Target, the CRISPR system Cms protein Csm2 from Epsilonproteobacteria: MIVLNLKEDKELLNETAKEWAEKIKRTKKTQVRNFYDKVLELEEKIKKEDFDDVLPFIKMLNSKVAYAVNRRVASREFQEMIESCIKQIDTKEKFNTFKLFFEAVIGFYKGE

Starting nanobody, numbered sequentially along the chain: EVQLVESGGGLVQAGGSLRLSCVASGITLENQYLAWYRQPPGNERDWVATIRDDIIIYADSVKGRFTVSRDNAKNTLYLQMNSLEPEDTATYYCWDVRSWIWGQGTLVTVSS

In silico complex, binder last:
Amino acid sequence: MIVLNLKEDKELLNETAKEWAEKIKRTKKTQVRNFYDKVLELEEKIKKEDFDDVLPFIKMLNSKVAYAVNRRVASREFQEMIESCIKQIDTKEKFNTFKLFFEAVIGFYKGE
Amino acid sequence: EVQLVESGGGLVQAGGSLRLSCVASGITLENQYLAWYRQPPGNERDWVATIRDDIIIYADSVKGRFTVSRDNAKNTLYLQMNSLEPEDTATYYCWDVRSWIWGQGTLVTVSS
Repeated sequence: MIVLNLKEDKELLNETAKEWAEKIKRTKKTQVRNFYDKVLELEEKIKKEDFDDVLPFIKMLNSKVAYAVNRRVASREFQEMIESCIKQIDTKEKFNTFKLFFEAVIGFYKGE
Repeated sequence: EVQLVESGGGLVQAGGSLRLSCVASGITLENQYLAWYRQPPGNERDWVATIRDDIIIYADSVKGRFTVSRDNAKNTLYLQMNSLEPEDTATYYCWDVRSWIWGQGTLVTVSS
């Protein structure tokens, strides 16, 4: 499983990200990018607002990915990746680790 | 048009040093979402280091031996590699998350 802690999973940005990049290959590049853009928007909110005020919107990524899966533009594996990460995010540090992981997954991504 | 061009690779003996450069055009590297990756011959691509929000994170296999730096005036990302080992033999790529652009890579061969 995904552990958003660089000290606990030293392969988080490498082998773990590589494995998940393969798992999510059926989600098209445009949708993976769309969700990454949503994460960047949340990062900007965290810079301007209190983290606790932004946290509910971070958790809204779960409903957005469920909707994307229901519309058949994202795979269940992508939903699994997103939900596994979001449930761990309770601090700004965990959000930043999630961003690094997502970026590493994109770096290994070979889908269309 | 965004382009990333790596250079500085070559043949070096174990214990030696090399400095890789990644020159960008069409994008400003000051955006801080950059990474170095490497692909050993016949193997999958591995993550080496990420520079992001003035935070630099290294893979355990290179920590203490490799250093990432950025020269914004020259729009260039650097990878200083010290104490090179044969296992560091790979084609090295710089990568920009936002554009999803890879460079062509620069080959580093470390002989024993």

All structures and binding effects described here were predicted from modelled interfaces, and none was measured.

## Variant 1: V97A

V97A, in CDR3, left predicted binding essentially unchanged. Alanine touched the target's Tyr36 and Glu103 just as valine had, suggesting that valine's extra methyl groups added little here. The starting design remained the incumbent, the best design so far and the basis for the next edits.

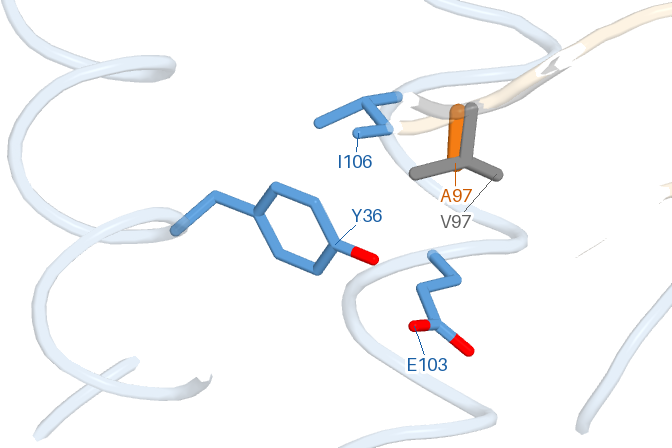
V97A beside target Tyr36, Glu103 and Ile106, with the old side chain gray, the new one orange and target residues blue. Each close-up shows one of several predicted models, with close polar atoms joined by dashes; some don't hold up in repeat predictions, and the text doesn't count them.

## Variant 2: Y33L, R52L, V97S

Together, Y33L in CDR1, R52L in CDR2 and V97S made a much poorer predicted binder. The binder's Tyr33 had hydrogen-bonded to target Glu43, and its Arg52 had formed a salt bridge with the same residue. Leucine can do neither. Ser97 gained a hydrogen bond to target Tyr36, but leaving the acidic Glu43 without these partners may have cost more.

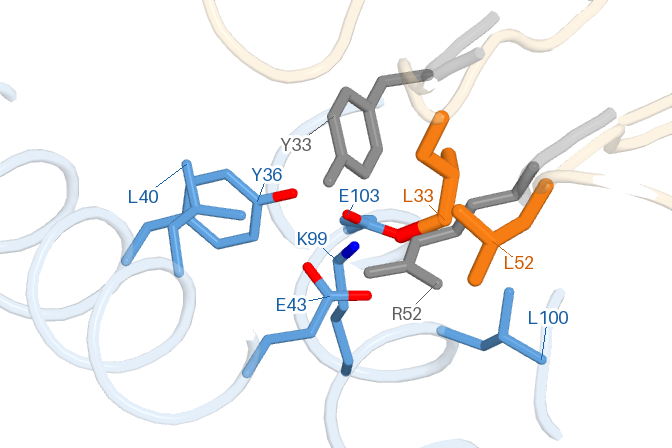
Y33L and R52L near target Glu43, Lys99, Leu100 and Glu103.

## Variant 3: W100M

With W100M in CDR3, computed binding fell sharply. The binder's Trp100 had rested against target Lys29, Val32, Arg33, Ile106 and Tyr109, a broad patch suited to a large ring. The variant could not be placed reliably on the target, so what methionine did there is unknown.

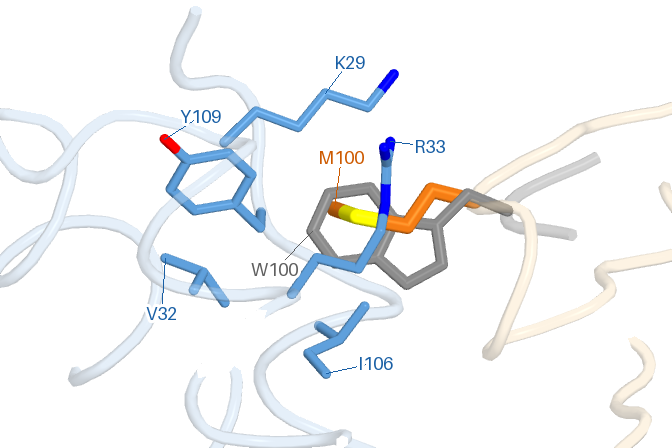
W100M with target Lys29, Val32, Arg33, Ile106 and Tyr109.

## Variant 4: I57V, V97T

Combining I57V in CDR2 with V97T was predicted to weaken binding. The shorter Val57 touched target Leu13 instead of Leu100, while Thr97 kept target Glu103 but lost Tyr36. Either change in packing could have been responsible.

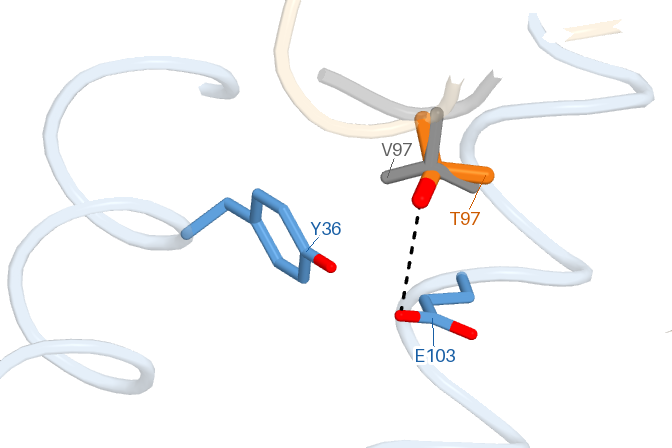
V97T beside target Tyr36 and Glu103.

## Variant 5: Y33H, R52Y

Predicted affinity held roughly steady with Y33H and R52Y, and the incumbent stayed. Both links to target Glu43 disappeared, but His33 hydrogen-bonded to target Lys99 and Glu103, and Tyr52 to target Asn96. Unlike the leucines, these side chains offered new polar contacts, which may have compensated.

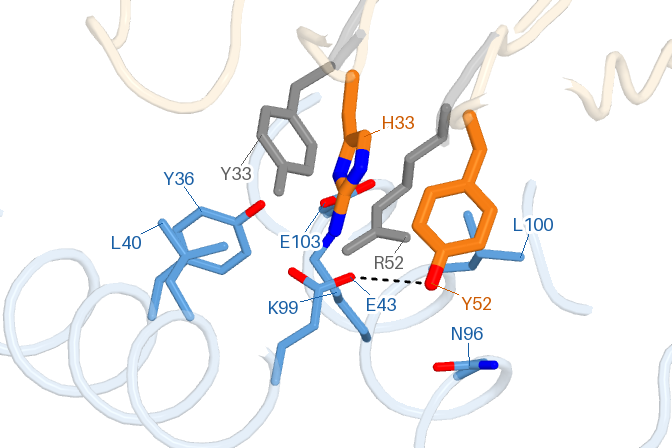
Y33H and R52Y near target Glu43, Asn96, Lys99 and Glu103.

## Variant 6: R52H, R98Y, W100V

The modelled interface deteriorated badly under R52H, R98Y and W100V. The edits removed Arg52's salt bridge partner for target Glu43, replaced the CDR3 arginine lying against target Leu40, and shrank the broadly contacting Trp100. No dependable binding geometry emerged, and the blame cannot be divided.

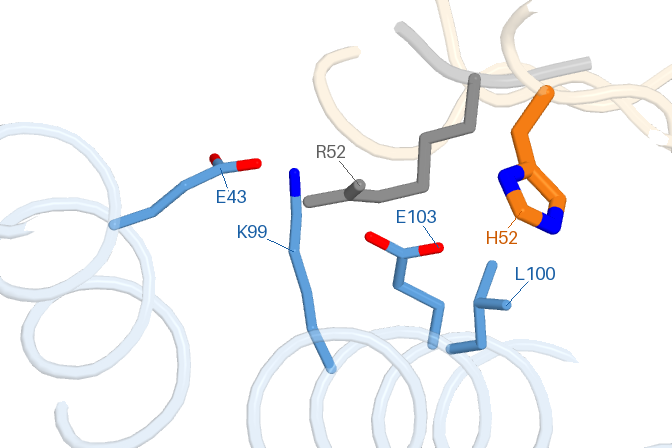
R52H near target Glu43, Lys99, Leu100 and Glu103.

## Variant 7: Y33D, R52K

Y33D with R52K produced a better predicted binder, which became the incumbent. Asp33 gave up tyrosine's hydrogen bond to target Glu43 and formed a salt bridge with target Lys99. Lys52 preserved the bridge to Glu43 and lay against target Asn96 and Leu100. An acid and a base on the binder now faced their opposites, which apparently outweighed having Asp33 near target Glu103 and Lys52 near Lys99.

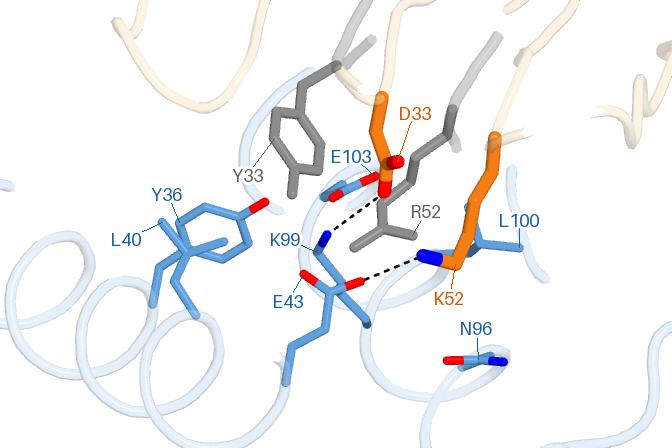
Y33D and R52K among target Glu43, Asn96, Lys99, Leu100 and Glu103.

## Variant 8: D33Y

Reverting with D33Y greatly decreased predicted affinity. Tyrosine could not supply the salt bridge to target Lys99, and the complex had no trustworthy arrangement. Because this variant was the starting design plus R52K, lysine alone did not explain the preceding gain. Tyr33 seemed acceptable alongside Arg52 but not Lys52.

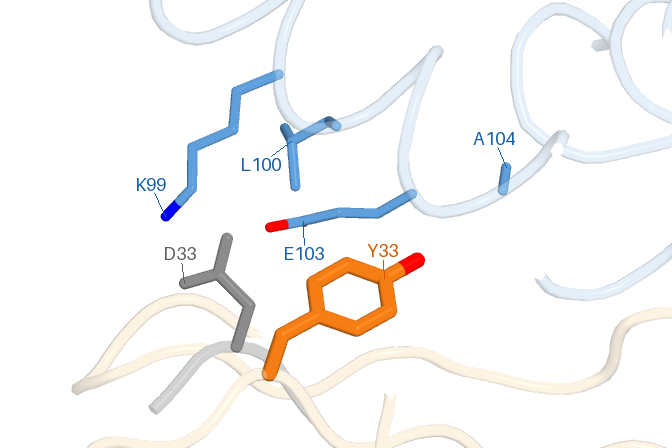
D33Y near target Lys99, Leu100, Glu103 and Ala104.

## Variant 9: V97A, W100M

Made together, V97A and W100M were predicted to strengthen binding, and both were carried forward. Ala97 retained only target Glu103, while Met100 lay against target Arg33, Tyr36 and Ile106. The smaller contact area does not explain the gain. W100M alone had fared very poorly in the starting design, so its effect evidently depended on context, perhaps on Ala97 or the new charge pair.

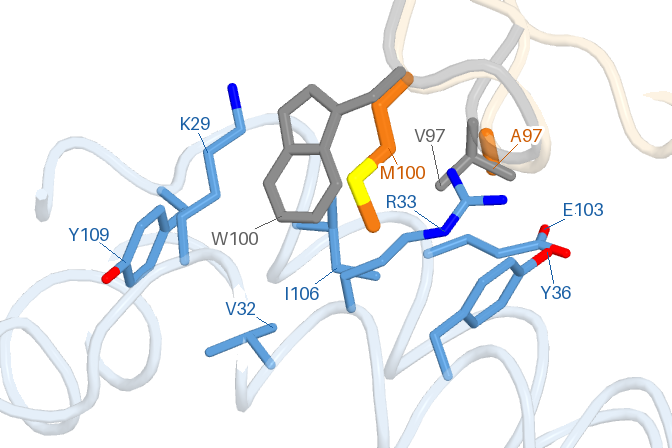
V97A and W100M near target Arg33, Tyr36, Glu103 and Ile106.

## Variant 10: A97T

A97T sent computed binding steeply down. Threonine kept the contact with target Glu103 and added Tyr36, so the contacts alone do not account for the loss. Its branched, polar side chain may have fitted poorly in this version of CDR3, although the similarly shaped valine had been tolerated beside the binder's Trp100.

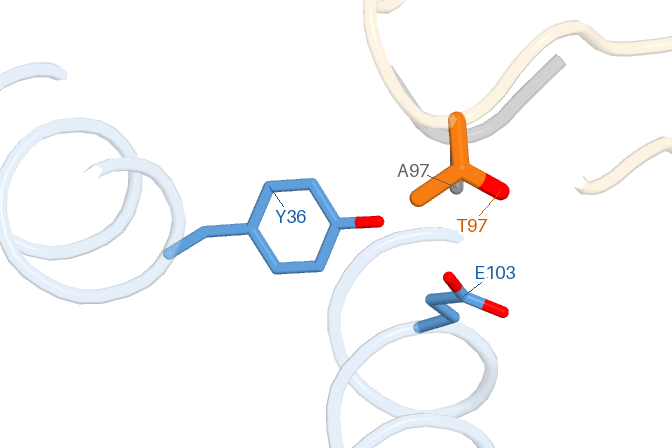
A97T beside target Tyr36 and Glu103.

## Variant 11: W95N, R98D, M100W

The CDR3 edits W95N, R98D and M100W made little difference to predicted affinity and were not kept. Asn95 lost tryptophan's contacts with target Ile106 and Gly107. Asp98 left target Leu40 and bridged to Lys99, though close to the acidic Glu43 and Glu103. Trp100 extended to target Lys29 and Val32. Gains and losses may have cancelled.

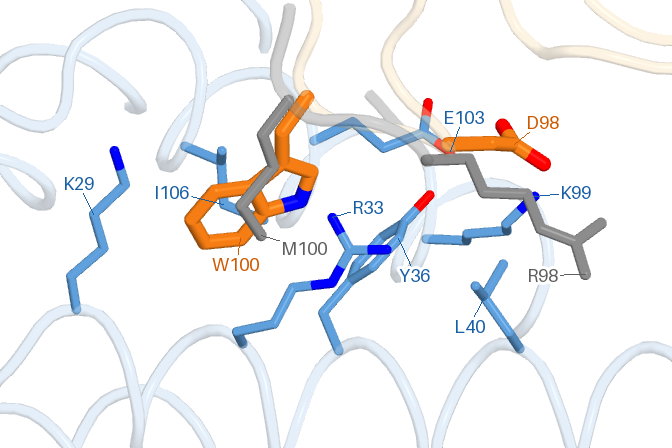
R98D and M100W with target Lys29, Arg33, Leu40, Lys99 and Glu103.

## Variant 12: I57Y

The modelled interface improved with I57Y, giving a new incumbent. In the previous one, the binder's Ile57 had touched only target Leu6, whereas tyrosine reached Leu6, Leu13 and Leu100. The larger ring probably covered this hydrophobic patch more fully. The framework's Tyr37 and Trp47 also picked up contacts with target Gly107 and Phe108, respectively.

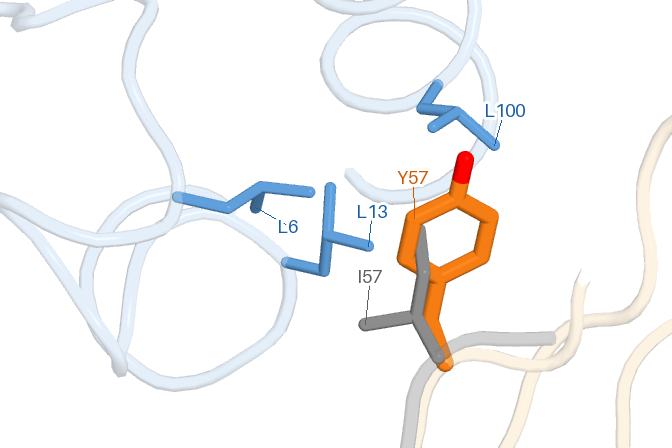
I57Y among target Leu6, Leu13 and Leu100.

## Variant 13: D33Y, S99Q

D33Y paired with S99Q in CDR3 was predicted to weaken binding severely. The binder's Ser99 had only grazed target Arg33, while its Asp33 had bridged to target Lys99. The new pose was too uncertain to interpret, but the earlier result for D33Y alone makes that edit the likelier cause.

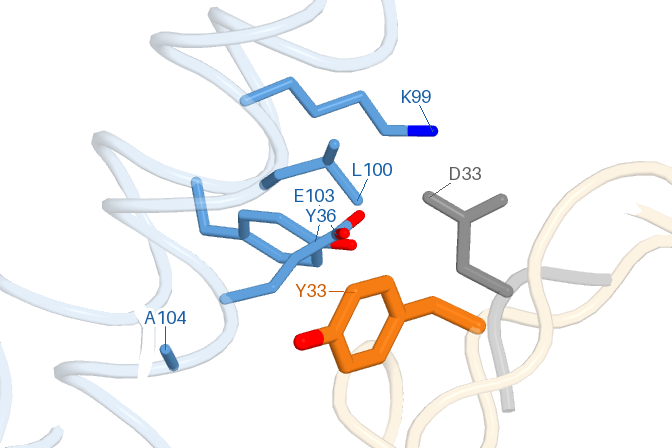
D33Y near target Tyr36, Lys99, Leu100 and Glu103.

## Variant 14: S99F

Computed binding stayed about level after S99F, so the edit was set aside. Phe99 made a backbone hydrogen bond to target Arg33, and the binder's Met100 gained contacts with target Lys29 and Tyr109. A backbone bond needs no aromatic ring, and the ring itself appeared to find little to do.

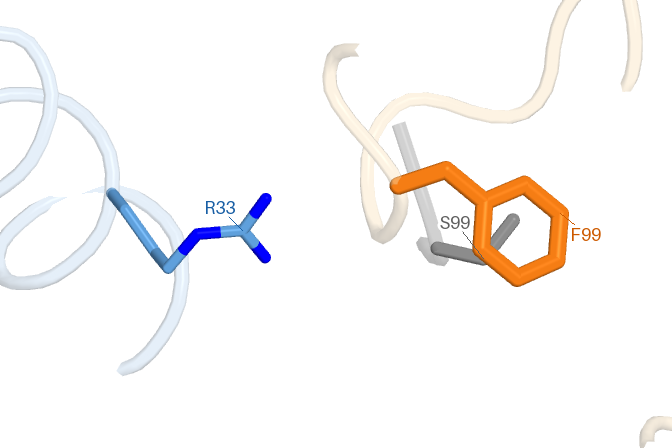
S99F beside target Arg33.

## Variant 15: D33F, R98N

The variant carrying D33F and R98N was a far poorer predicted binder. Phenylalanine removed the charge that paired with target Lys99, and asparagine replaced an arginine that had touched target Leu40 and made a backbone hydrogen bond to Arg33. No convincing pose was found. The result resembled the other replacements of binder Asp33, though R98N could have contributed.

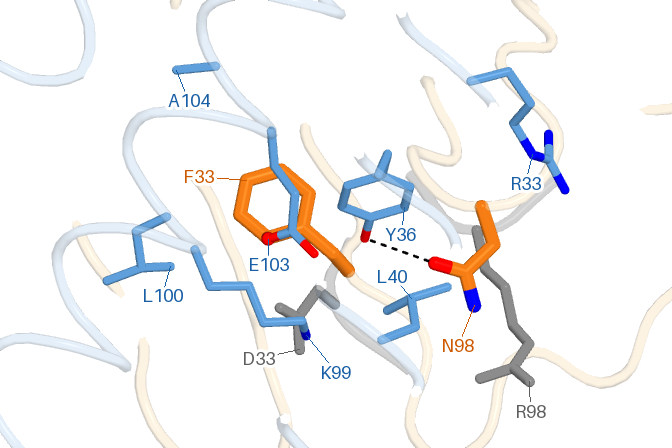
D33F and R98N near target Arg33, Leu40, Lys99 and Glu103.

## Variant 16: R98S

R98S had no clear effect on predicted affinity, and the incumbent stood. Serine lost the contact with target Leu40 and the backbone bond to Arg33, merely brushing Arg33 and Tyr36. The binder's Arg98 therefore seemed dispensable, which points further toward D33F in the preceding variant.

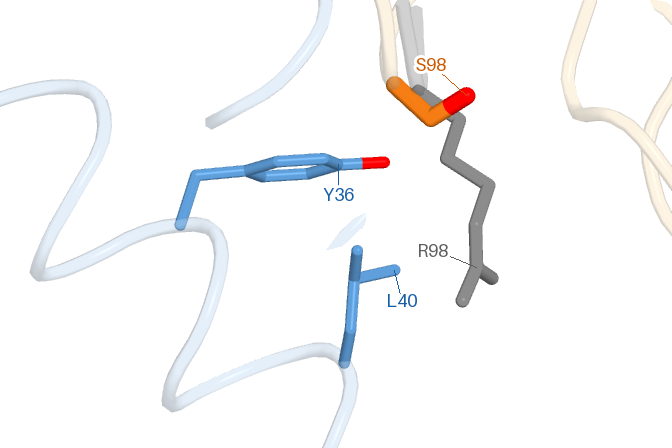
R98S near target Tyr36 and Leu40.

## Variant 17: A97L

Predicted affinity dropped heavily with A97L. Alanine had sat against target Glu103, and with leucine the binder no longer docked with any certainty. Taken with A97T, this suggests that the loop had little spare room at position 97.

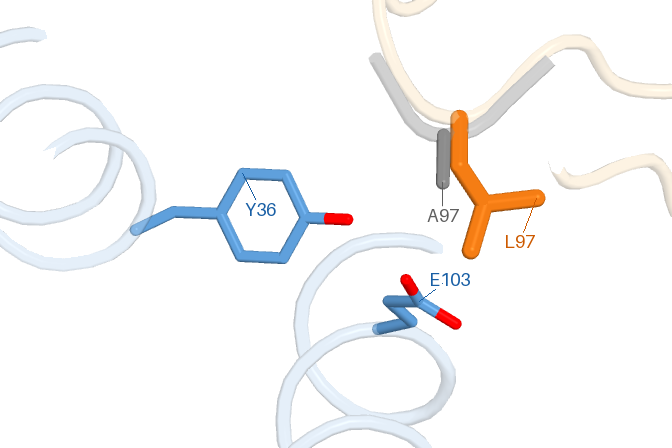
A97L beside target Tyr36 and Glu103.

## Variant 18: I56K, W95T, S99F

With I56K in CDR2, W95T and S99F, computed binding went up, and the variant became the incumbent. Neither isoleucine nor lysine at binder position 56 made lasting target contact. Thr95 gave up tryptophan's contacts with target Glu103, Ile106 and Gly107, and Phe99 only skimmed target Lys29 and Arg33.

The new contacts lay elsewhere: binder Glu44 bridged to target Lys18, binder Arg45 met Phe108, and binder Ala97 reached Ile106. Removing the bulky tryptophan may have let the binder settle differently, but no single edit can be credited.

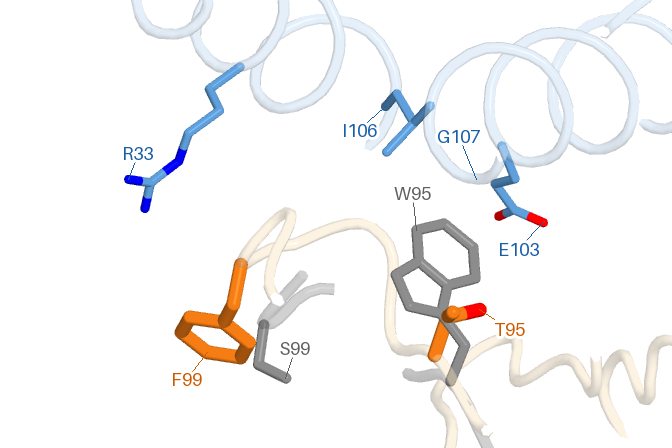
W95T and S99F near target Arg33, Glu103, Ile106 and Gly107.

## What the predictions favor

The best design overall carried Y33D, R52K, I56K, I57Y, W95T, V97A, S99F and W100M. It had a confidently modelled interface and was a far better predicted binder than the start.

Its sequence: EVQLVESGGGLVQAGGSLRLSCVASGITLENQDLAWYRQPPGNERDWVATIKDDIKYYADSVKGRFTVSRDNAKNTLYLQMNSLEPEDTATYYCTDARFMIWGQGTLVTVSS

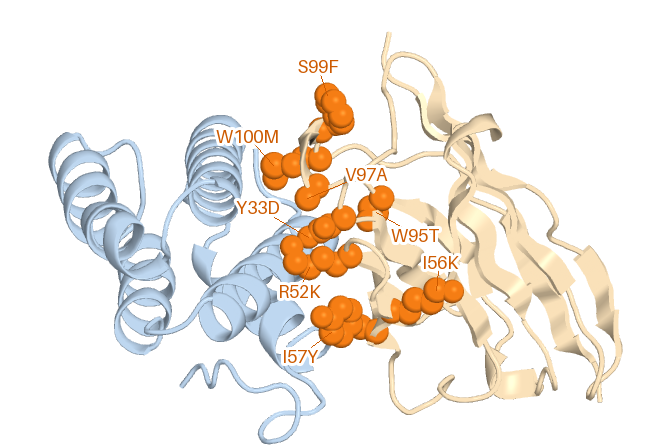
The whole final complex, with the target pale blue, the binder pale orange and side chains that differ from the start as orange spheres.

The predictions favor complementary charges, with binder Asp33 facing target Lys99 and binder Lys52 facing target Glu43. They also favor a large aromatic side chain at binder position 57, against the target's leucines. In CDR3, they prefer a small alanine at 97 and a sizeable hydrophobic residue at 100, covering target Val32, Ile106 and Tyr109. Methionine served there only in the later designs, which already had the charge pair and Ala97.

The binder's framework supplied much of the remaining interface. Tyr37, Arg45, Trp47 and Trp102 lay around target Gly107 and Phe108, and Glu44 and Asp46 paired with target Lys18. These residues were never edited, so their importance is inferred from contacts alone. Binder positions 95, 98 and 99 appeared more permissive.

The predictions argue against an aromatic residue at binder position 33 alongside Lys52, against threonine or leucine at 97, and, less certainly, against making both 33 and 52 nonpolar.